# Side-chain changes in a nanobody against a BsuPI domain protein

The target was the intracellular proteinase inhibitor BsuPI domain-containing protein from Bacteroidota.

Target sequence: MLLFSSYTVTAQRGYTEFETEDNMMVMYRWQRATFFKKDSDAVLNLRVTNQNETAVNWTYIVGFYEKGILVYQSEKNQLCFKPGQTRRGGLAGLRFSLEGMKQEDTEKEGFAWDFVTFDVEEVDSCN

Starting nanobody, numbered sequentially along its chain: DVQLVESGGGLVQPGGSLRLSCAASESSYKLRLVAWYRQGPGEQRELVAVILRSGRTDYADSVKGRFTISRDNAKNMVYLLMSNLRPEDTAVYYCNRGNLEPWGQGTQVTVSS

This is the structural model for those sequences.
Amino acid sequence: MLLFSSYTVTAQRGYTEFETEDNMMVMYRWQRATFFKKDSDAVLNLRVTNQNETAVNWTYIVGFYEKGILVYQSEKNQLCFKPGQTRRGGLAGLRFSLEGMKQEDTEKEGFAWDFVTFDVEEVDSCN
Amino acid sequence: DVQLVESGGGLVQPGGSLRLSCAASESSYKLRLVAWYRQGPGEQRELVAVILRSGRTDYADSVKGRFTISRDNAKNMVYLLMSNLRPEDTAVYYCNRGNLEPWGQGTQVTVSS
Repeated sequence: MLLFSSYTVTAQRGYTEFETEDNMMVMYRWQRATFFKKDSDAVLNLRVTNQNETAVNWTYIVGFYEKGILVYQSEKNQLCFKPGQTRRGGLAGLRFSLEGMKQEDTEKEGFAWDFVTFDVEEVDSCN
Repeated sequence: DVQLVESGGGLVQPGGSLRLSCAASESSYKLRLVAWYRQGPGEQRELVAVILRSGRTDYADSVKGRFTISRDNAKNMVYLLMSNLRPEDTAVYYCNRGNLEPWGQGTQVTVSS
């Protein structure tokens, strides 16, 4: 019965692996903007870990797509990560939403999210 | 801004096949979500197929079973294999990052006997 370990890993805090690119591991989850209101807007939360042995500046733009058409594009953001550092949350610029888009919209077959920009640059330190 | 560059269009007979290619204008840009669109004479541009970086695909109903979108991440390319072509598939075909400027020049596909 190999299913138990798969379910346990998948259920860890509700985050799903999106990708690891240039040693930046990106995990994500969808949440409601208002905890107890199921009709509140959907929020994409990212949890990002720098797996490089060096500090990096990560420049990113997030997009939401409906049937191959970009319907939301975030501001261009930049974050510096120390080696091995994980960042998450709105203060870090890792929460995204489109006004009026609900969690059920994120579950439709035509919906997707991805990065419009994903650039990693090695730096000496994050100061 | 990066644009995507289309190639592989041409003149084919009904029932024929053609493979279109999509590349980034800058070799350092790794393709992510890519969609193919087409615009026929006097028509609006319409979605044909979408491929995510993961390989997940979706198709317009008018091309399901005849067209196949695919990607080769090692070569940083996306392809549209068009089979069993019909005159109504005649259009300029574009690949794009999801309806984002800039657009490429497109590649003309003409299906005619």

All structures and binding outcomes described here were computed, not measured.

## Step 1: R53K and R97I

The starting nanobody served as the first template. Its R53, in CDR2, formed salt bridges with target E19 and E21, and its R97, in CDR3, made a backbone hydrogen bond to target Y65. With R53K and R97I, predicted binding was essentially unchanged, and the template was kept.

K53 preserved the salt bridges, suggesting that lysine could supply the same positive charge. I97 only grazed Y65, but binder Y29 gained a hydrogen bond to the target V116 backbone and binder L100 reached target Q73, which may have compensated.

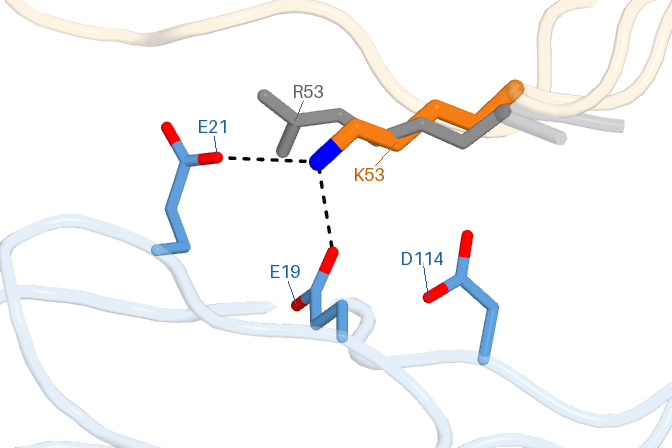
R53K beside target E19, E21 and D114, with the old side chain in gray, the new one in orange and target residues in blue. Here and below, any dashes link polar atoms that lie close in one sampled model; a bond that most other predictions lack is treated as absent in the text.

## Step 2: L52F and L100R

L52F enlarged a CDR2 leucine that rested on target A112, and L100R replaced a CDR3 leucine lying against target L70 and V116. Predicted affinity was lower, so neither change was adopted.

F52 still met A112. R100 stayed on L70 and hydrogen-bonded to target Q73, but left V116. A charged group may have suited this hydrophobic patch poorly, although the larger ring at position 52 could also have contributed.

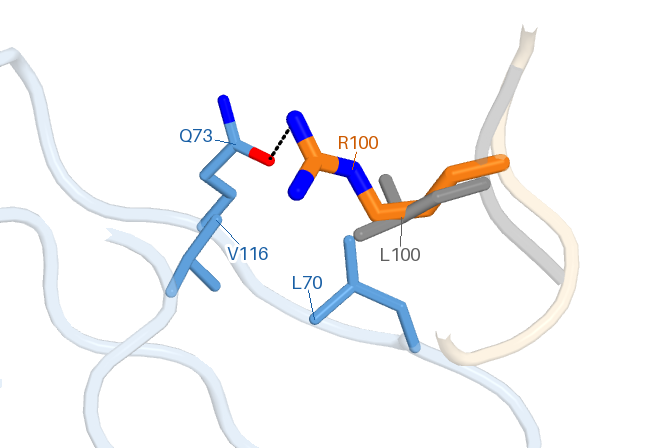
L100R with target L70, Q73 and V116.

## Step 3: A35V and R53G

A35V altered a CDR1 alanine that lightly touched target G68, while R53G removed the side chain paired with target E19 and E21. Predicted binding was sharply reduced.

V35 had no consistent partner, and G53 offered only a backbone hydrogen bond to target D114. Binder L52 shifted from target A112 to D114, and binder L100 came off target L70. Lost charge pairing, a more flexible CDR2 or added bulk at position 35 could each have disturbed the fit.

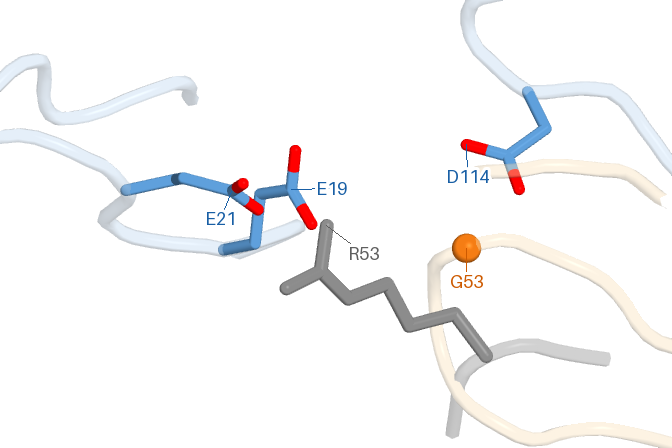
R53G with target E19, E21 and D114.

## Step 4: R53Q and L100F

R53Q put a neutral amide in place of the arginine bridging target E19 and E21. L100F placed a ring where leucine had met target L70 and V116. The pair gave much lower predicted affinity.

The variant could not be placed reliably on the target, so there were no new contacts to interpret, and the effects of charge and bulk could not be separated.

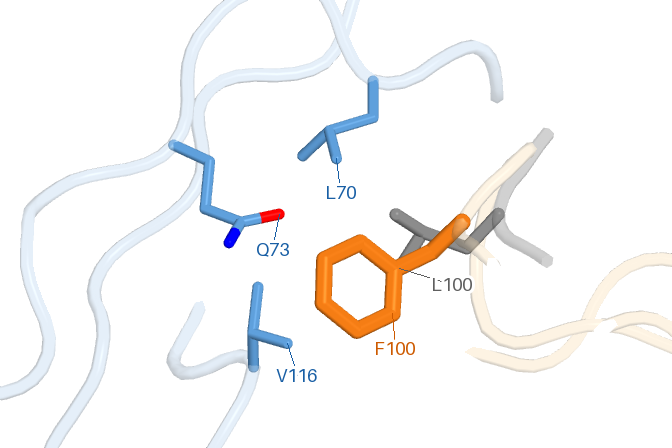
L100F with target L70, Q73 and V116.

## Step 5: R32Y and L100Y

R32, in CDR1, formed salt bridges with target E19 and D114 and lay against D114, F115 and F118. It became tyrosine, as did binder L100, the partner of target L70 and V116. Predicted binding fell far below that of the template.

No dependable model of the complex emerged. Tyrosine can pack against phenylalanines but cannot replace arginine's charge, a plausible reason for the loss, though L100Y may have shared in it.

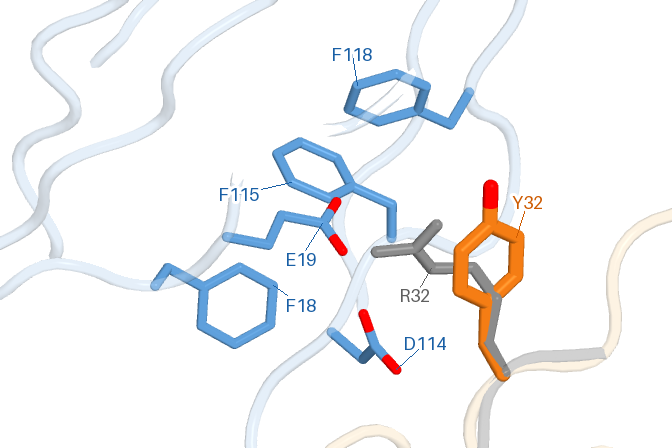
R32Y, overlaid on the template's pose, with target F18, E19, D114, F115 and F118.

## Step 6: L33W and R97I

L33W enlarged the CDR1 leucine touching target Y65, and R97I replaced the arginine whose backbone bonded to that same tyrosine. Together they greatly reduced predicted binding.

The bound arrangement was uncertain. Because R97I had been tolerated in step 1, tryptophan was the likelier cause, perhaps being too large for the space beside Y65.

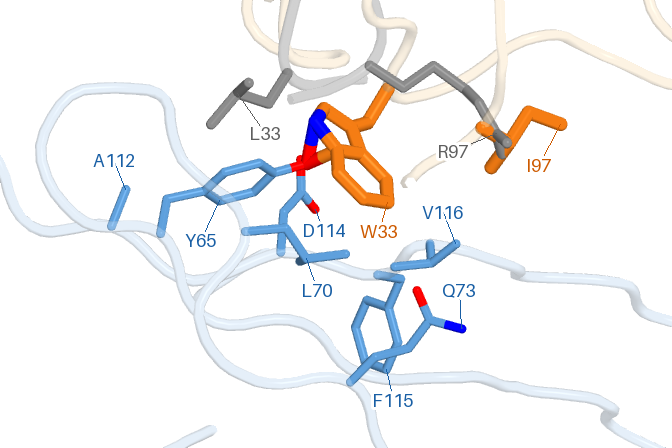
L33W and R97I with target Y65, L70, Q73, A112, D114, F115 and V116.

## Step 7: R53N and R56L

Both changes lay in CDR2. R53N replaced the partner of target E19 and E21, and R56L replaced an arginine hydrogen-bonded to the backbone of target E109 and F111. Predicted affinity came out lower than the template's.

N53 only brushed target E19 and D114, and L56 made no lasting contact. Removing positive charge and hydrogen-bond donors from a loop facing an acidic surface probably accounted for the decline.

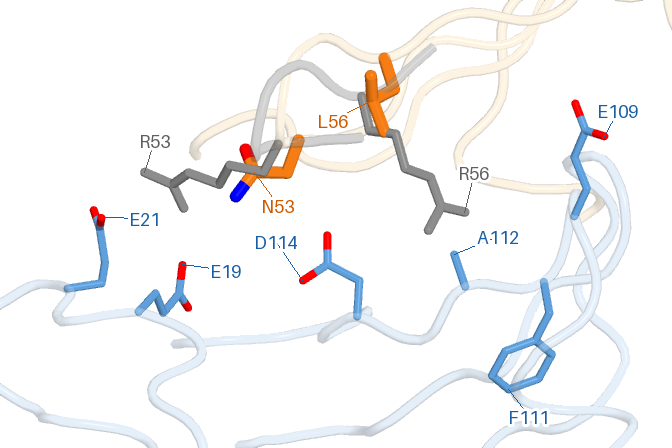
R53N and R56L with target E19, E21, E109, F111, A112 and D114.

## Step 8: R32Q and L100V

R32Q neutralized the arginine set among target E19, D114, F115 and F118, while L100V shortened the leucine on target L70 and V116. A large drop in predicted affinity followed.

The modelling settled on no trustworthy complex. As in step 5, the loss of the R32 salt bridges was a reasonable suspect, but position 100 had again changed alongside it.

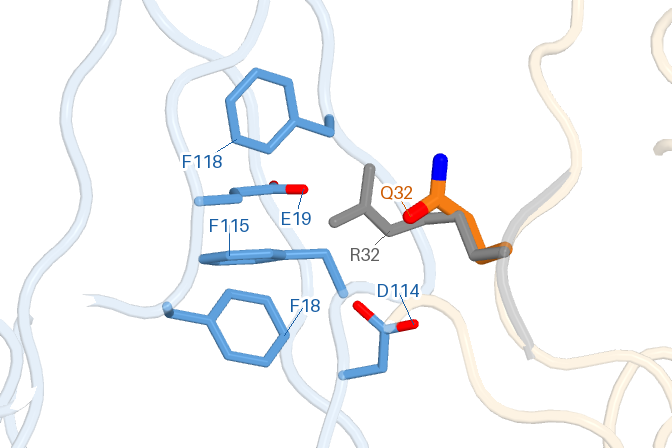
R32Q, superimposed on the template's pose, with target F18, E19, D114, F115 and F118.

## Step 9: Y29V and R53H

Y29V replaced a CDR1 tyrosine in marginal contact with target V116, and R53H replaced the arginine paired with target E19 and E21. Predicted binding stayed about level, leaving the template in place.

V29 had no regular contact, and H53 hydrogen-bonded to E19. The salt bridges at position 53 thus appeared dispensable in this variant, perhaps because a polar side chain still engaged the acidic patch.

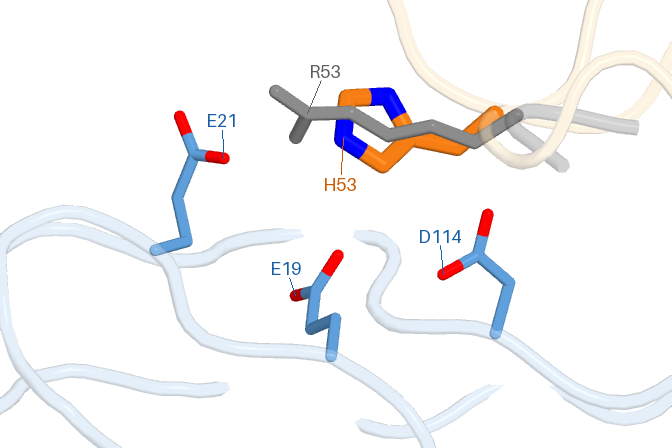
R53H with target E19, E21 and D114.

## Step 10: R97H and G98S

These changes affected CDR3 neighbours that used their backbones for hydrogen bonds, R97 to target Y65 and G98 to the main chain of target L70. Predicted binding was strongly reduced.

H97 skimmed target Y65 and V116. S98 leaned on Y65 but lacked the bond to L70, and framework L47 picked up target G68. Since position 97 had accepted isoleucine in step 1, suspicion fell on G98S: glycine may have let the backbones approach closely.

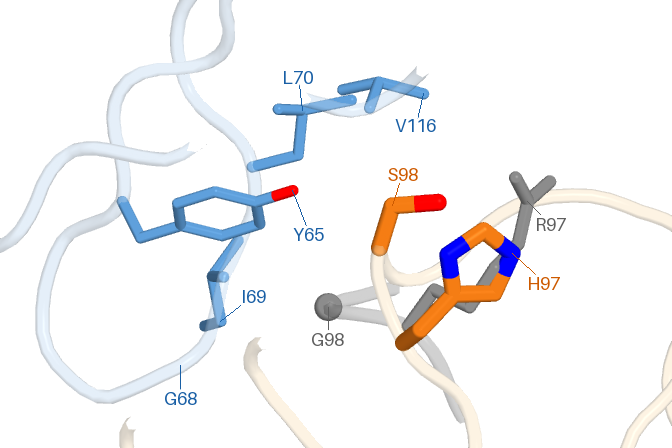
G98S and R97H with target Y65, G68, I69, L70 and V116.

## Step 11: L33F and R53K

L33F made the leucine on target Y65 aromatic, and R53K exchanged the basic residue facing target E19 and E21. There was no appreciable change in predicted affinity, and neither was carried forward.

F33 touched target Y65 and G68, while K53 held the salt bridges. Position 33 seemed to have room for a phenyl ring, although the added contact brought no evident benefit.

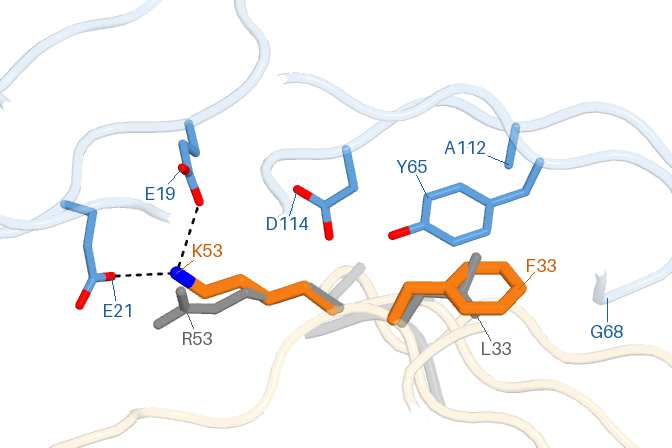
R53K and L33F with target E19, E21, Y65, G68, A112 and D114.

## Step 12: Y29N and D58Y

Y29N replaced the tyrosine that grazed target V116, and D58Y replaced a CDR2 aspartate with no stable target contact. Predicted binding improved, and this variant became the template.

N29 did not engage the target, whereas Y58 lay against target K67, E109 and G110. That pointed to D58Y as the likelier contributor, though it was not tested alone. The ring covered additional surface, and removing a negative charge near E109 may also have helped.

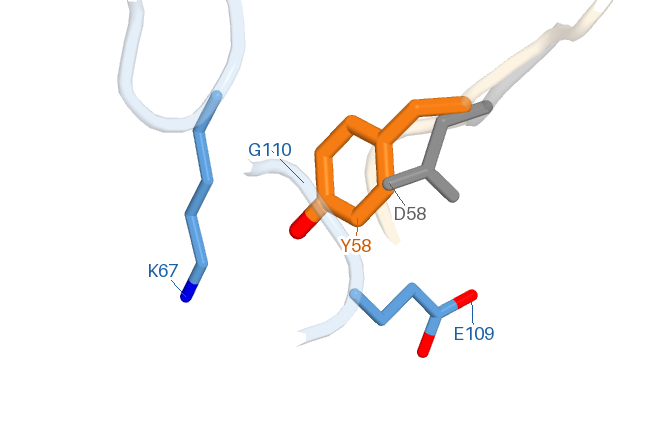
D58Y with target K67, E109 and G110.

## Step 13: N29Y and R53K

On the new template, N29Y restored the original tyrosine where asparagine had lacked a steady partner, and R53K replaced the arginine bridging target E19 and E21. Predicted affinity was higher, and both changes joined Y58 in the template.

Y29 made no persistent contact either, and K53 formed the same salt bridges as arginine. The contacts did not explain the gain, particularly as the variants carrying R53K in steps 1 and 11 had shown none.

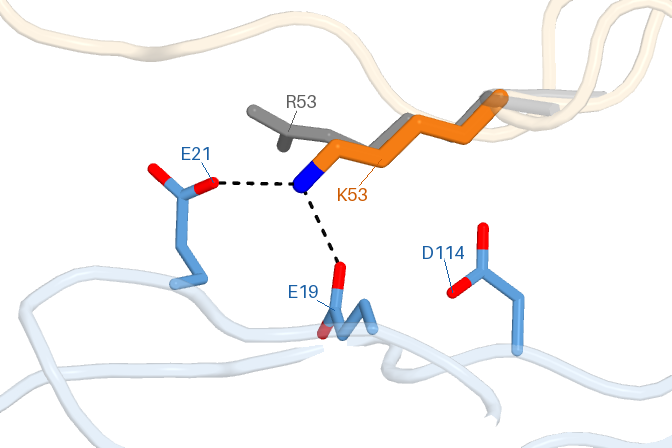
R53K with target E19, E21 and D114.

## Step 14: R32F and L100F

Phenylalanine replaced both binder R32, which bridged target E19 and D114 and rested on F115 and F118, and binder L100, which now touched only target L70. Predicted binding was reduced by a wide margin.

F32 sat against target E21, D114, F115 and F118, and F100 covered L70 and V116. Some contacts appeared elsewhere, but the salt bridges of position 32 were gone, as was that between binder K53 and target E19. Extra packing apparently could not make up for lost charge pairing.

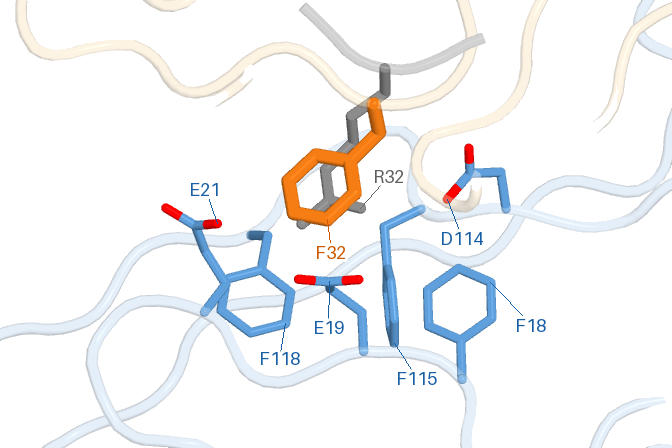
R32F with target F18, E19, E21, D114, F115 and F118.

## Step 15: L33N and G98Y

L33N replaced a leucine that touched target Y65 and, in this template, made a backbone hydrogen bond to target D114. G98Y added a ring to the glycine bonded to the target L70 backbone. The variant had far lower predicted affinity.

N33 hydrogen-bonded to Y65 and the target F115 backbone. Y98 lay on Y65 and bonded to the target G68 backbone, while the L70 bond disappeared. Framework Y37 and L47 lost their hold on target G68 and K67, respectively. As in step 10, a side chain at position 98 may have disrupted the backbone pairing, though L33N could also have mattered.

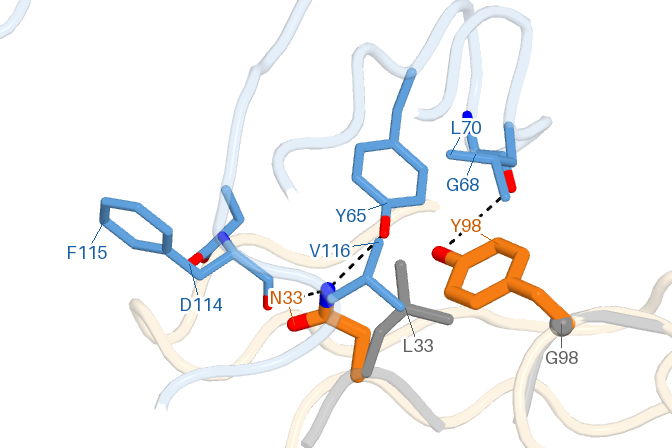
G98Y and L33N, with the old binder overlaid on the new pose, beside target Y65, G68, L70, D114, F115 and V116.

## Step 16: R32K and V50Y

R32K kept a positive charge at the position bridging target E19 and D114, and V50Y enlarged a CDR2 valine that sat on target G68. Predicted binding dropped steeply.

K32 still touched target F115 and F118 but paired with target E21 instead, and binder K30 lost its own bridge to E21. Y50 contacted target K67, G68 and A112 and bonded to the G110 backbone. Lysine may have lacked the reach and shape of arginine's guanidinium group, or the bulky tyrosine may have shifted the interface.

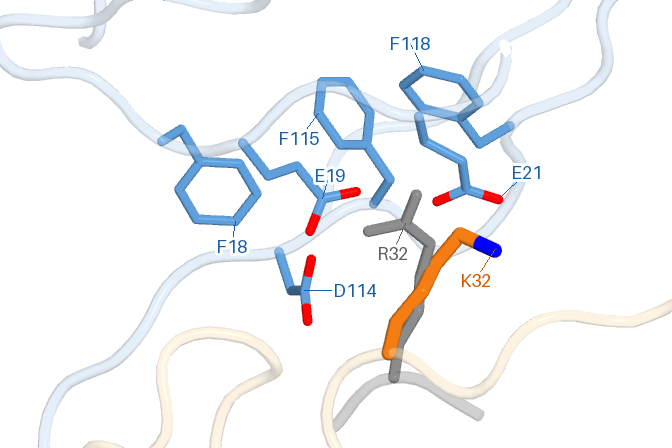
R32K with target F18, E19, E21, D114, F115 and F118.

## Step 17: R56L and N99E

R56L replaced the arginine bonded to the target F111 backbone, and N99E put a negative charge on a CDR3 residue resting against target I69. Predicted affinity was much lower, and the template was retained.

Neither new residue held a contact. Binder Y58 also lost target E109, and binder G98 lost its bond to target L70. Both changes made the binder more negative against an acidic site, which probably compounded the loss of direct contacts.

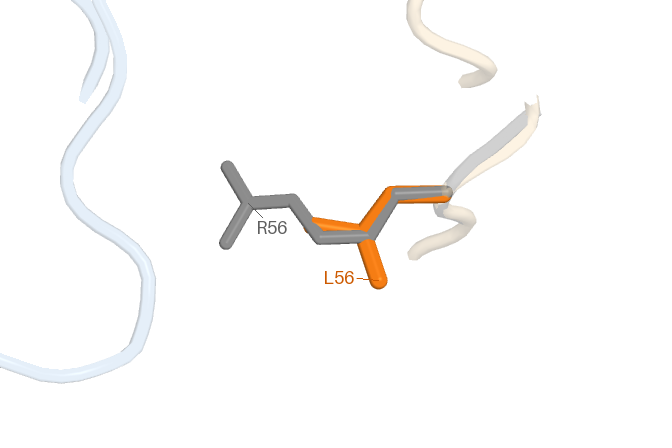
R56L, with the old binder overlaid on the new pose and no target residue near enough to be drawn.

## The resulting design and what the predictions favored

The best design was the template from step 13. It differed from the start only by R53K and D58Y, yet its predicted binding was greatly improved and its interface was modelled with confidence.

Final sequence: DVQLVESGGGLVQPGGSLRLSCAASESSYKLRLVAWYRQGPGEQRELVAVILKSGRTYYADSVKGRFTISRDNAKNMVYLLMSNLRPEDTAVYYCNRGNLEPWGQGTQVTVSS

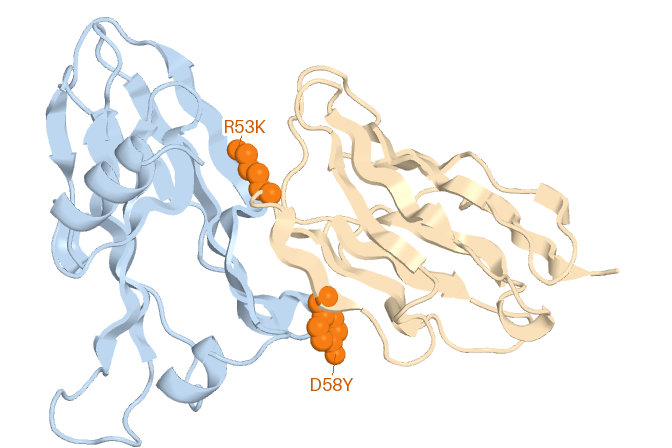
The final complex, with the target in pale blue, the binder in pale orange and side chains that differ from the start as orange spheres.

The predictions favored positive side chains facing target E19, E21 and D114, supplied by binder K30, R32 and K53. Arginine seemed especially suited to position 32, where it combined salt bridges with packing against target F115 and F118. Every variant replacing it fared far worse, although each carried a second change. Position 53 was more forgiving, accepting arginine, lysine or histidine, while variants with glycine, asparagine or glutamine lost ground.

Along target residues 65 to 70, the models favored a close fit: leucine or phenylalanine at binder position 33, valine at 50, leucine at 100, and glycine at 98 for backbone pairing with target L70. Binder Y37, L47 and N99 completed this surface. Near target residues 109 to 112, the favored binder had leucine at 52, a hydrogen-bonding arginine at 56 and tyrosine in place of aspartate at 58. Positions 29 and 97 tolerated some variation.

Since all changes came in pairs, the cautions remained inferences. The predictions argued against making the binder more negative, giving position 98 a side chain, replacing L100, or crowding the interface with tryptophan at 33 or tyrosine at 50. New contacts generally did not raise predicted affinity when they came at the expense of existing salt bridges or backbone hydrogen bonds.